# Stepwise substitutions in a nanobody against acetone carboxylase

The target was acetone carboxylase from Actinomycetes, possibly just one domain of it.

Target sequence: MTELICSAKGCRSAADWALRWNNPRLHTPDRRKTWLACDSHRQHLEHFLGARSFLRETIPVADLTADD

Starting nanobody, numbered sequentially along the chain: QVQLVESGGGLVQAGGSLRLSCAASGFTISKGLMRWYRQAPGKEREWVAAINGRRSRTYYADSVKGRFTISRDNAKNTVYLQMNSLKPEDTAVYYCNVVLLDYDGYLYFYWGQGTQVTVSA

This is the structural model for those sequences.
């Protein structure tokens, strides 16, 4: 298990946001992988995933549930 | 194997205080998003508080802000919920929960069995 910190390279800040994503070439539409973001890197990571059409949702980490 | 065991529940008068404990085993609590939920009879389970990261970033539901404090003791691998200024509306079974992230980016969720808190008028 890995620490729940920001996924940006070299960042060690606690994450406030969860970026739920999949690669449609590799994953079924229901598959969800999770990247984490601090406030400073949220937009950067969203743009990275969004430019590739991988991003499905962004939610606060406190709102993470098993049904998502 | 991951286990969470809650304790510290009981009967308390309105305006009183109570501290809940969640003893964790099978993982290091600083590597998880540790959360408290509660469920009153006939209601949906609702989120109460969370603590994340090695610097203990904390989060609270609006209904408990200023009254409840989440904390942890990494040496005891235990999370706490200090509940002050308790109201009858806080009566519920309180559950400890953890969200873990694996190296492949998948989330795992684990629950304790709960501890009853009853606040009398």
């Amino acid at each position: 298990m890995t620490e729940l910190i920001c996924s940006a390279k070299g960042c060690r800040s606690a994450a406030d946001w969860a970026l739920r994503w999949n690669n449609p070439r590799l994953h079924t539409p229901d598959r969800r992988k999770t990247w984490l973001a601090c406030d400073s890197h949220r937009q950067h990571l969203e743009h990275f995933l969004g430019a590739r059409s991988f991003l499905r949702e962004t939610i606060p980490v406190a709102d993470l549930t098993a049904d998502d | 194997q991951v286990q969470l065991v809650e304790s510290g529940g009981g009967l308390v008068q309105a305006g009183g205080s109570l501290r809940l404990s969640c003893a964790a085993s099978g993982f290091t609590i600083s590597k998880g998003l540790m959360r408290w939920y509660r469920q009153a009879p006939g209601k949906e389970r609702e989120w109460v508080a969370a603590i994340n990261g090695r610097r203990s970033r904390t989060y609270y539901a609006d209904s408990v802000k200023g009254r409840f404090t989440i904390s942890r003791d990494n040496a005891k691998n235990t999370v706490y919920l200090q509940m002050n200024s308790l109201k009858p509306e806080d009566t519920a079974v309180y559950y400890c929960n953890v969200v873990l992230l694996d190296y492949d980016g998948y989330l795992y969720f684990y629950w304790g069995q709960g501890t009853q808190v009853t606040v009398s008028a």

Every structure and binding outcome described here was predicted by computation, and none was measured.

## Step 1: binder position 99

Changing valine 99 to threonine in CDR3 had a negative predicted effect on binding. Both side chains only grazed the target's Leu4 and Leu64, so the new hydroxyl may have added polarity without finding a partner. The starting design remained the parent, meaning the best design so far, which only an improvement could replace.

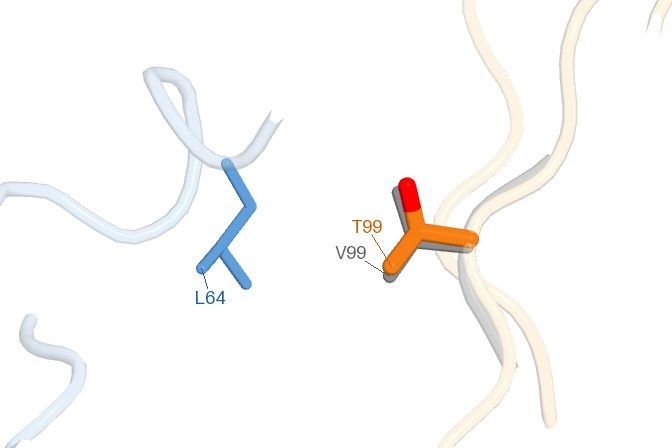
Valine 99 to threonine near target Leu64, with the old side chain gray, the new one orange and target residues blue. Only one of the repeated predictions is pictured each time, with dashes for its possible hydrogen bonds; the text goes by what most predictions agree on, which may be fewer bonds.

## Step 2: binder positions 105 and 106

With glycine 105 to aspartate and tyrosine 106 to asparagine, both in CDR3, the variant was predicted to associate about as readily as the parent. Asp105 kept the backbone hydrogen bond to target Thr34 and added contact with Lys33 and Thr34. Asn106 still hydrogen-bonded to target Arg31 but lost the ring's packing against Arg31 and Lys33, which both formed salt bridges with binder Asp104. Gains and losses may have cancelled, and the parent stayed.

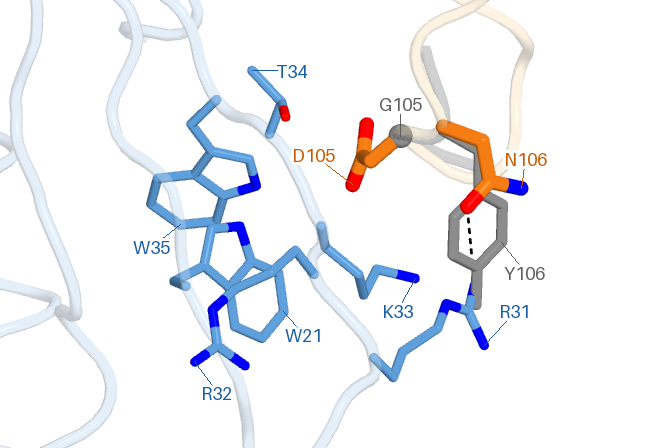
Glycine 105 to aspartate and tyrosine 106 to asparagine beside target Arg31, Lys33 and Thr34.

## Step 3: binder positions 31 and 107

The variant combining lysine 31 to tryptophan in CDR1 with leucine 107 to serine in CDR3 might well bind less tightly than the parent, according to the prediction. Lys31 had brushed the target's first residues, while Leu107 had rested against its Thr34 and Leu64. The variant could not be placed reliably, leaving either tryptophan's bulk or serine's smaller, polar side chain as a possible cause.

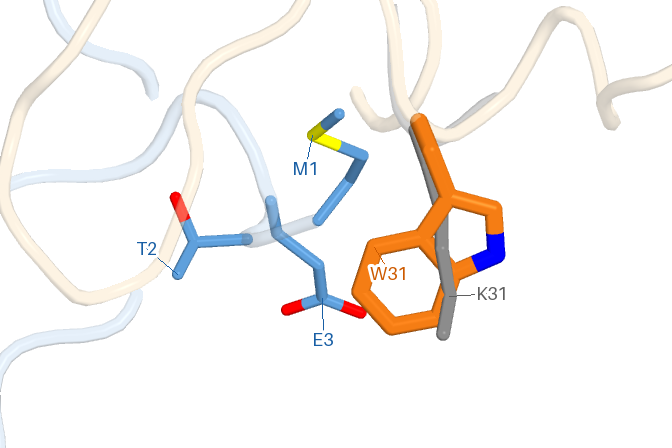
Lysine 31 to tryptophan near target Met1, Thr2 and Glu3.

## Step 4: binder positions 35 and 103

Changing arginine 35 to glutamine in CDR1 and tyrosine 103 to lysine in CDR3 had a strongly negative predicted effect. Arg35 had hydrogen-bonded to the backbone of target Leu64, and Tyr103 had covered Met1 and Thr2. No dependable binding arrangement emerged. Glutamine may have been too short, or lysine a poor replacement for a ring.

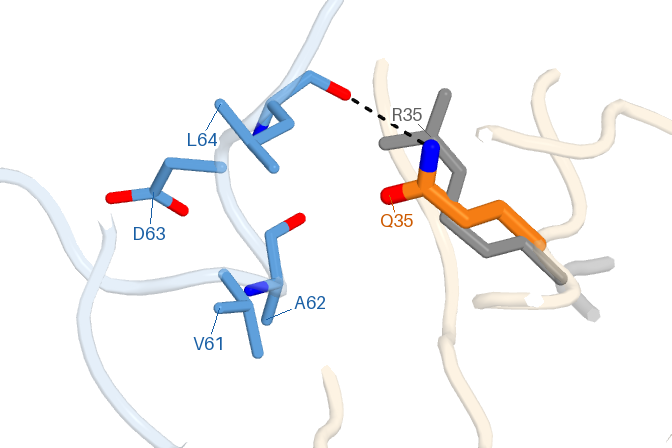
Arginine 35 to glutamine beside target Val61 through Leu64.

## Step 5: binder positions 101 and 109

With leucine 101 to valine and phenylalanine 109 to valine in CDR3, the variant was expected to associate less readily than the parent. Val101 kept its backbone bonding to target Thr2 and contact with Leu4, but no longer packed against Thr2 or Leu36. Val109 retained target Thr65 and Ala66 but lost Leu64. The smaller side chains probably left hydrophobic surface uncovered.

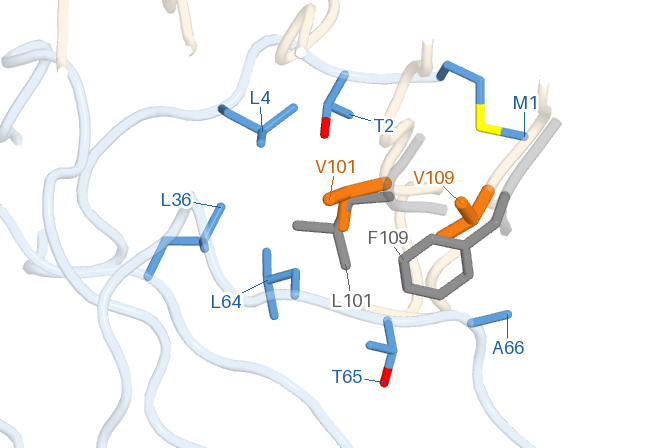
Leucine 101 to valine and phenylalanine 109 to valine among target Thr2, Leu4, Leu36 and Leu64 through Ala66.

## Step 6: binder positions 52 and 55

Taken together, asparagine 52 to leucine and arginine 55 to glutamate in CDR2 gave a variant predicted to bind more tightly than the parent. Asn52 had hydrogen-bonded to the backbone of target Leu4 and Ala15, whereas Leu52 nestled against Leu4 and Val61, suggesting that nonpolar packing suited this spot. Arg55 had made no lasting contact, and Glu55 only skimmed target Ala14. Neither substitution was tested alone, and both entered the new parent.

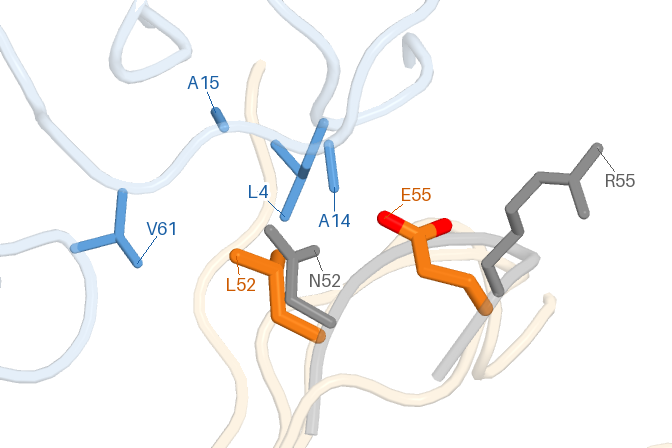
Asparagine 52 to leucine and arginine 55 to glutamate near target Leu4, Ala14, Ala15 and Val61.

## Step 7: binder positions 31 and 99

The predicted effect of lysine 31 to phenylalanine with valine 99 to threonine was positive. Where lysine had made glancing contact, Phe31 lay against target Met1, Thr2 and Glu3. Thr99 only lightly touched target Leu64 through Ala66, and binder Trp111 gained contact with Ala66. Threonine alone had fared worse in step 1, which hinted at a benefit from the ring, although the parent had changed since. Both substitutions were carried forward.

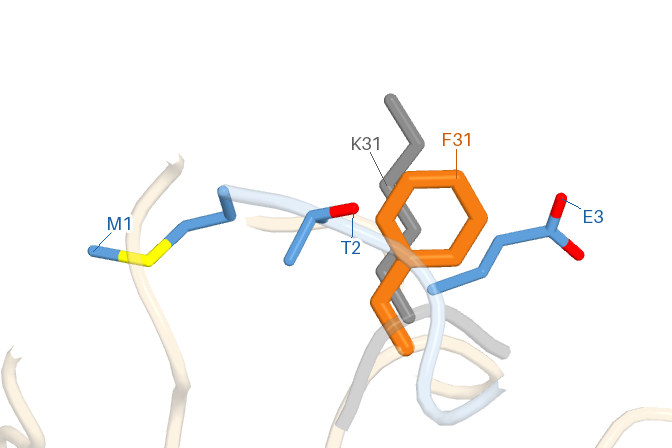
Lysine 31 to phenylalanine beside target Met1, Thr2 and Glu3.

## Step 8: binder position 107

The leucine 107 to methionine variant was predicted to associate less readily than the parent. Methionine kept the contact with target Leu64 and also reached Thr34, so the contacts did not explain the decline. Leucine was retained.

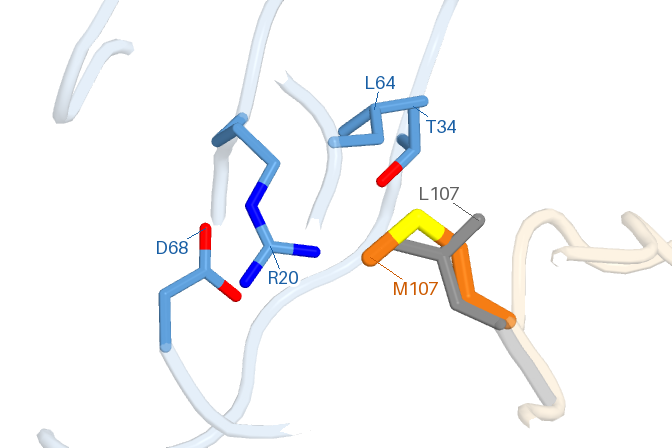
Leucine 107 to methionine among target Arg20, Thr34, Leu64 and Asp68.

## Step 9: binder position 101

Taken alone, leucine 101 to isoleucine gave a variant that might well bind more tightly than the parent, as modelled. Ile101 preserved the backbone hydrogen bond to target Thr2 and the packing against Thr34 and Leu36, but gave up packing against Thr2 and Leu4. Binder Phe31 also lost target Met1, and binder Leu107 loosened from Leu64.

Added contact therefore could not explain the gain. Isoleucine branches close to the backbone and may have steadied an extended conformation, while reaching Leu36 as the similarly branched valine had not. This variant became the parent.

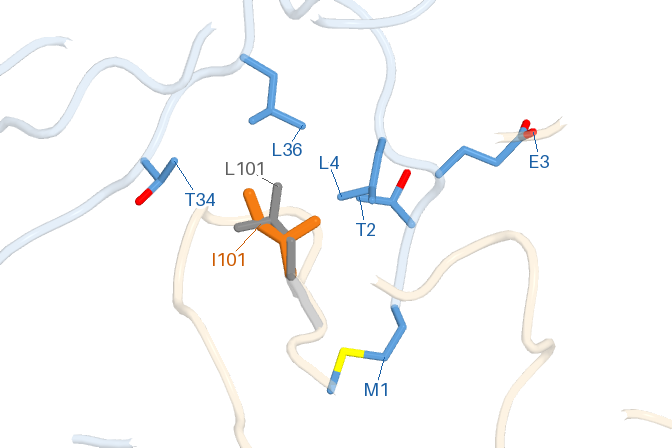
Leucine 101 to isoleucine near target Thr2, Leu4, Thr34 and Leu36.

## Step 10: binder positions 31 and 55

Changing phenylalanine 31 to isoleucine and glutamate 55 to leucine had a strongly negative predicted effect. Ile31 kept target Glu3 but exchanged Thr2 for Met1, and Leu55 lost the faint contact with Ala14. These modest shifts did not clearly explain so large a drop, though losing the flat ring or exposing a leucine could have contributed.

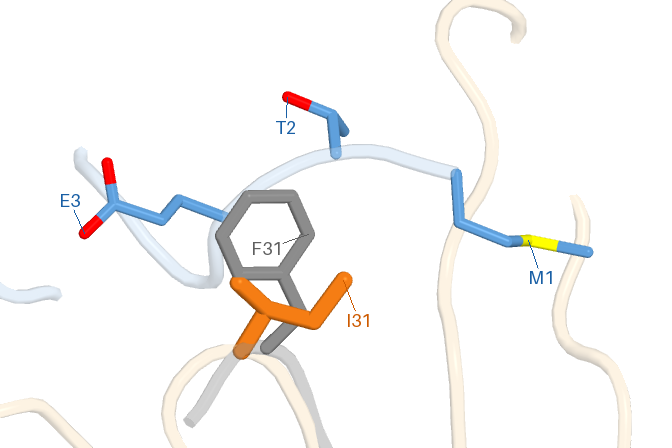
Phenylalanine 31 to isoleucine beside target Met1, Thr2 and Glu3.

## Step 11: binder positions 99 and 108

With threonine 99 to valine and tyrosine 108 to leucine in CDR3, the variant was predicted to associate far less readily than the parent. By now Thr99 hydrogen-bonded to the backbone of target Thr65. Valine, lacking a hydroxyl, leaned on Leu64 instead, while Leu108 kept tyrosine's contact with target Met1. Binder Tyr37 lost its packing against Ala66, and binder Asn97 its hydrogen bond there, suggesting a looser hold on the target's C-terminal tail.

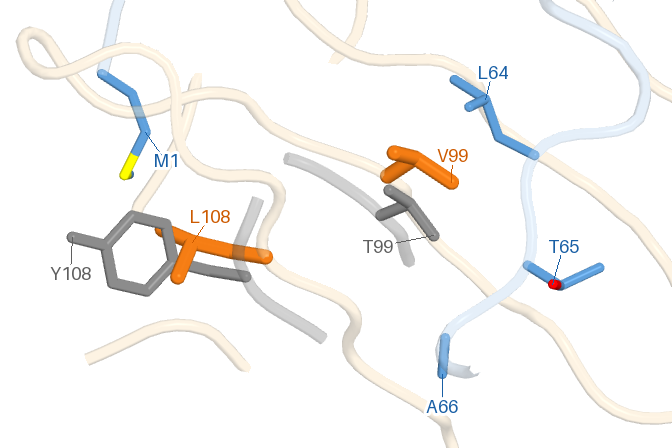
Threonine 99 to valine and tyrosine 108 to leucine near target Met1, Leu64, Thr65 and Ala66.

## Step 12: binder positions 59 and 109

The variant pairing tyrosine 59 to glutamine in CDR2 with phenylalanine 109 to isoleucine was expected to bind less tightly than the parent. Gln59 scarcely reached target Ala62, against which the tyrosine had packed. Ile109 preserved the contacts from target Thr65 through Asp68, making position 59 the likelier, though unproven, cause.

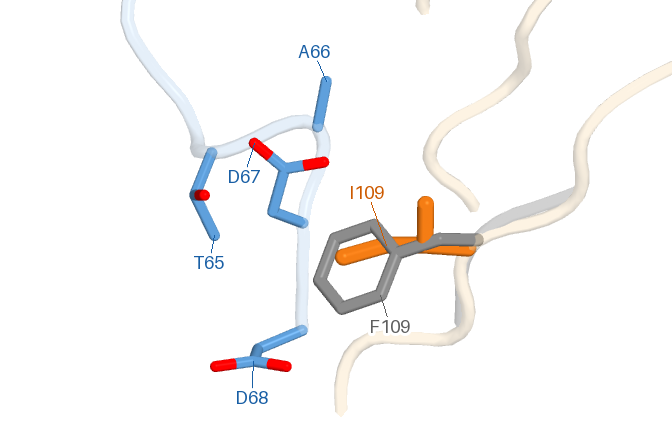
Phenylalanine 109 to isoleucine along target Thr65 through Asp68.

## Step 13: binder positions 107 and 109

The predicted effect of leucine 107 to tryptophan with phenylalanine 109 to tyrosine was strongly negative. Trp107 pressed against target Arg20, which leucine had only brushed, but Tyr109 kept just Thr65 of the stretch from Thr65 to Asp68. Binder Tyr37, Asn97 and Thr99 also lost their holds on Ala66 and Thr65. The larger side chains may have displaced the tail.

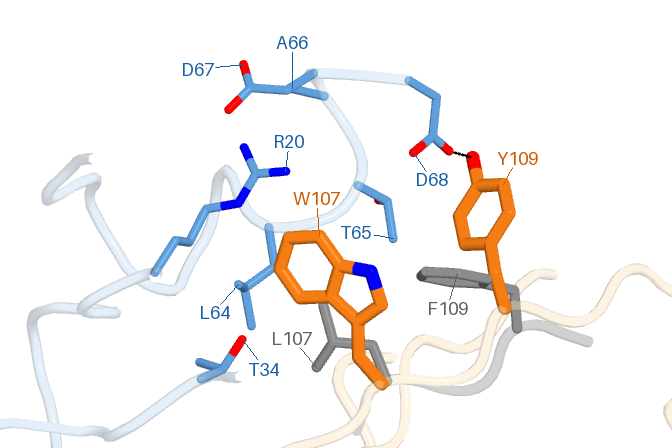
Leucine 107 to tryptophan and phenylalanine 109 to tyrosine near target Arg20 and Leu64 through Asp68.

## Step 14: binder positions 103 and 107

With tyrosine 103 to glycine and leucine 107 to isoleucine, the variant was computed to associate much less readily than the parent. Ile107 sat more closely against target Thr34 and Leu64, but Gly103 gave up most of the contact with Thr2 and may have made CDR3 more flexible. Binder Tyr37, Asn97 and Thr99 again lost their tail contacts.

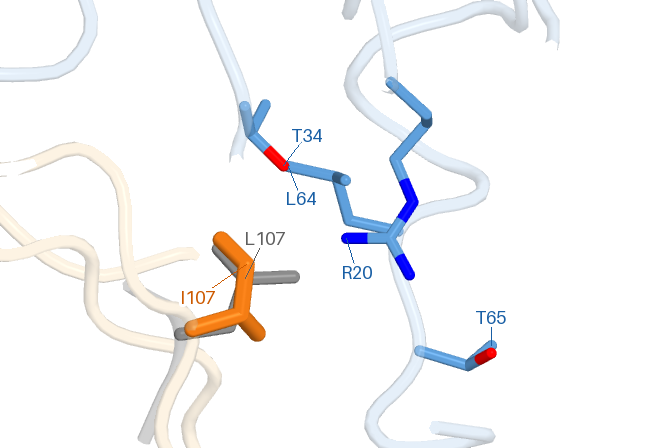
Leucine 107 to isoleucine among target Arg20, Thr34, Leu64 and Thr65.

## Step 15: binder positions 57 and 99

Taken together, arginine 57 to tryptophan in CDR2 and threonine 99 to tyrosine were predicted to leave binding far weaker than the parent's. Arg57 had formed a salt bridge with target Asp16 and a hydrogen bond to the backbone of Ala15. Tryptophan could not supply that charge, and tyrosine may have been too large for threonine's place beside target Thr65. With no trustworthy model of the complex, both explanations remained tentative.

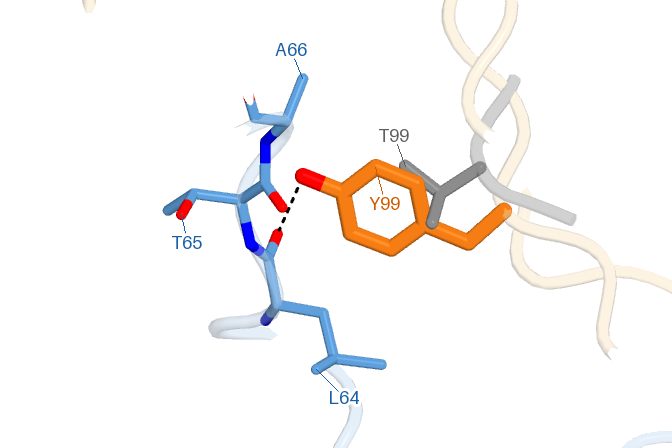
Threonine 99 to tyrosine beside target Leu64, Thr65 and Ala66.

## Step 16: binder positions 52 and 103

Changing leucine 52 to arginine and tyrosine 103 to phenylalanine had a strongly negative predicted effect. Phe103 kept the contact with target Thr2. Arg52 hydrogen-bonded to the backbone of target Leu4 and Ala15, as asparagine once had, and packed against Leu4 but not Val61. Binder Arg57 lost its own bond to Ala15, and binder Tyr37 and Asn97 lost their holds on Ala66. A charge in this partly nonpolar spot may have unsettled the wider interface.

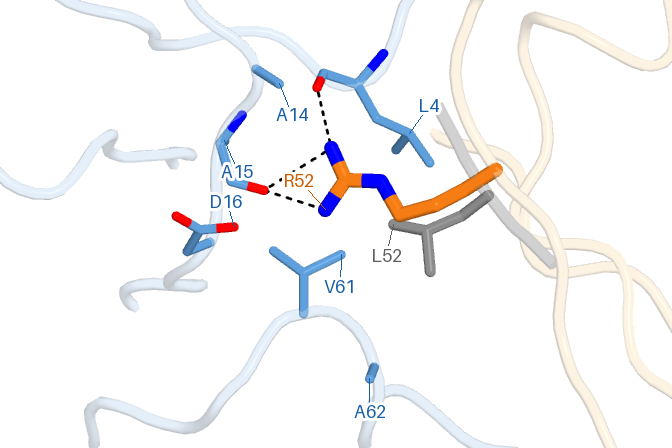
Leucine 52 to arginine among target Leu4, Ala15, Asp16 and Val61.

## Step 17: binder positions 35 and 105

With arginine 35 to glutamate and glycine 105 to alanine, the variant was predicted to associate far less readily than the parent. Its position on the target was uncertain. Arg35 had hydrogen-bonded to the backbone of target Ala62 and Leu64, and glutamate could not donate such bonds. Since position 105 had accommodated aspartate in step 2, the charge reversal seemed the likelier cause.

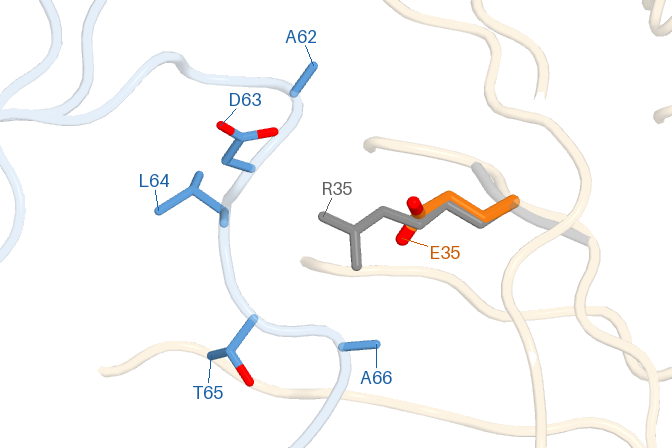
Arginine 35 to glutamate near target Ala62 through Ala66, with the variant laid onto the parent's pose.

## Step 18: binder positions 57 and 105

The variant combining arginine 57 to leucine with glycine 105 to alanine might well bind much less tightly than the parent, by prediction. Ala105 kept the backbone bond to target Thr34 and added packing against Lys33 and Thr34. Leu57 made no persistent contact, forfeiting the interactions with target Ala15 and Asp16. That loss plausibly drove the decline, although it was not isolated.

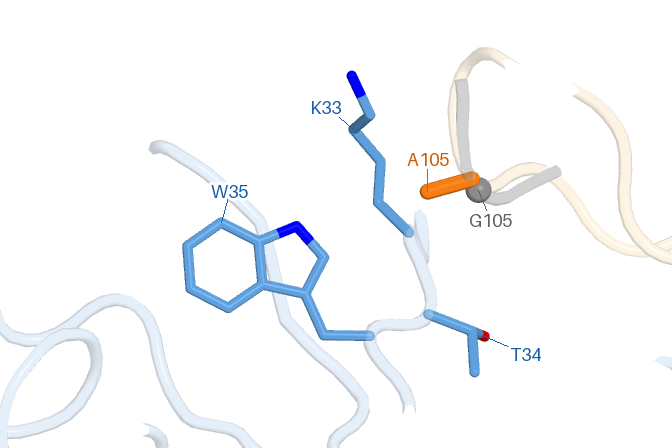
Glycine 105 to alanine beside target Lys33, Thr34 and Trp35.

## Step 19: binder positions 31 and 99

The predicted effect of phenylalanine 31 to isoleucine with threonine 99 to valine was strongly negative. Ile31 again traded target Thr2 for Met1. Val99 lost the hydrogen bond to target Thr65, and binder Tyr37 and Asn97 lost their holds on Ala66. This echoed step 11, suggesting that the hydroxyl helped secure the tail in this parent, though it had not helped in the starting design.

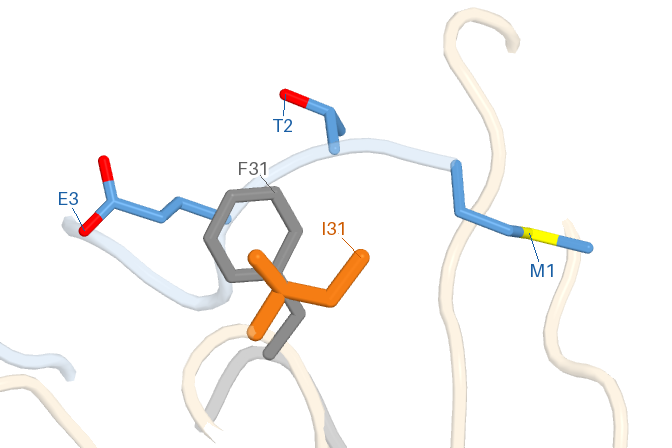
Phenylalanine 31 to isoleucine near target Met1, Thr2 and Glu3.

## The resulting design

The best design came from step 9 and carried lysine 31 to phenylalanine, asparagine 52 to leucine, arginine 55 to glutamate, valine 99 to threonine and leucine 101 to isoleucine. It was predicted to bind far better than the starting nanobody, with a confidently modelled interface.

Final sequence: QVQLVESGGGLVQAGGSLRLSCAASGFTISFGLMRWYRQAPGKEREWVAAILGRESRTYYADSVKGRFTISRDNAKNTVYLQMNSLKPEDTAVYYCNVTLIDYDGYLYFYWGQGTQVTVSA

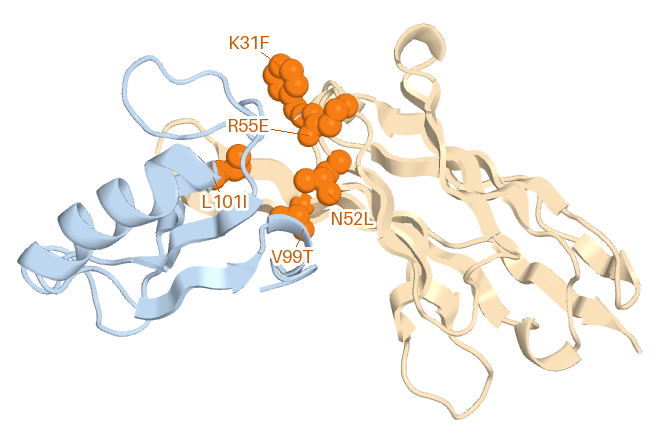
The whole final complex, with the target pale blue, the binder pale orange and the side chains that differ from the start as orange spheres.

## What this target wanted from a binder

The predictions favored covering the target's N-terminus with rings and nonpolar side chains, through binder Phe31, Leu100, Tyr103 and Tyr108. They favored isoleucine at binder position 101, against target Thr34 and Leu36, and leucine at 52, against Leu4 and Val61. Backbone hydrogen bonds from binder positions 101 and 105 held target Thr2 and Thr34.

Polar groups were favored where they had partners: binder Arg57 at target Asp16, Arg35 at the backbone of Ala62 and Leu64, and Thr99 and Asn97 at the backbone of Thr65 and Ala66. Binder Tyr59 covered Ala62, while Tyr37, Phe109 and Trp111 packed against the tail.

The predictions argued against replacing Arg35 or Arg57, putting a charge at 52, shrinking 101 or 103, and exchanging Leu107, although most of that evidence came from paired substitutions. Extra contacts at one position were a poor guide, and every variant seen to lose the Tyr37 and Asn97 holds on target Ala66 was predicted to bind far worse than its parent.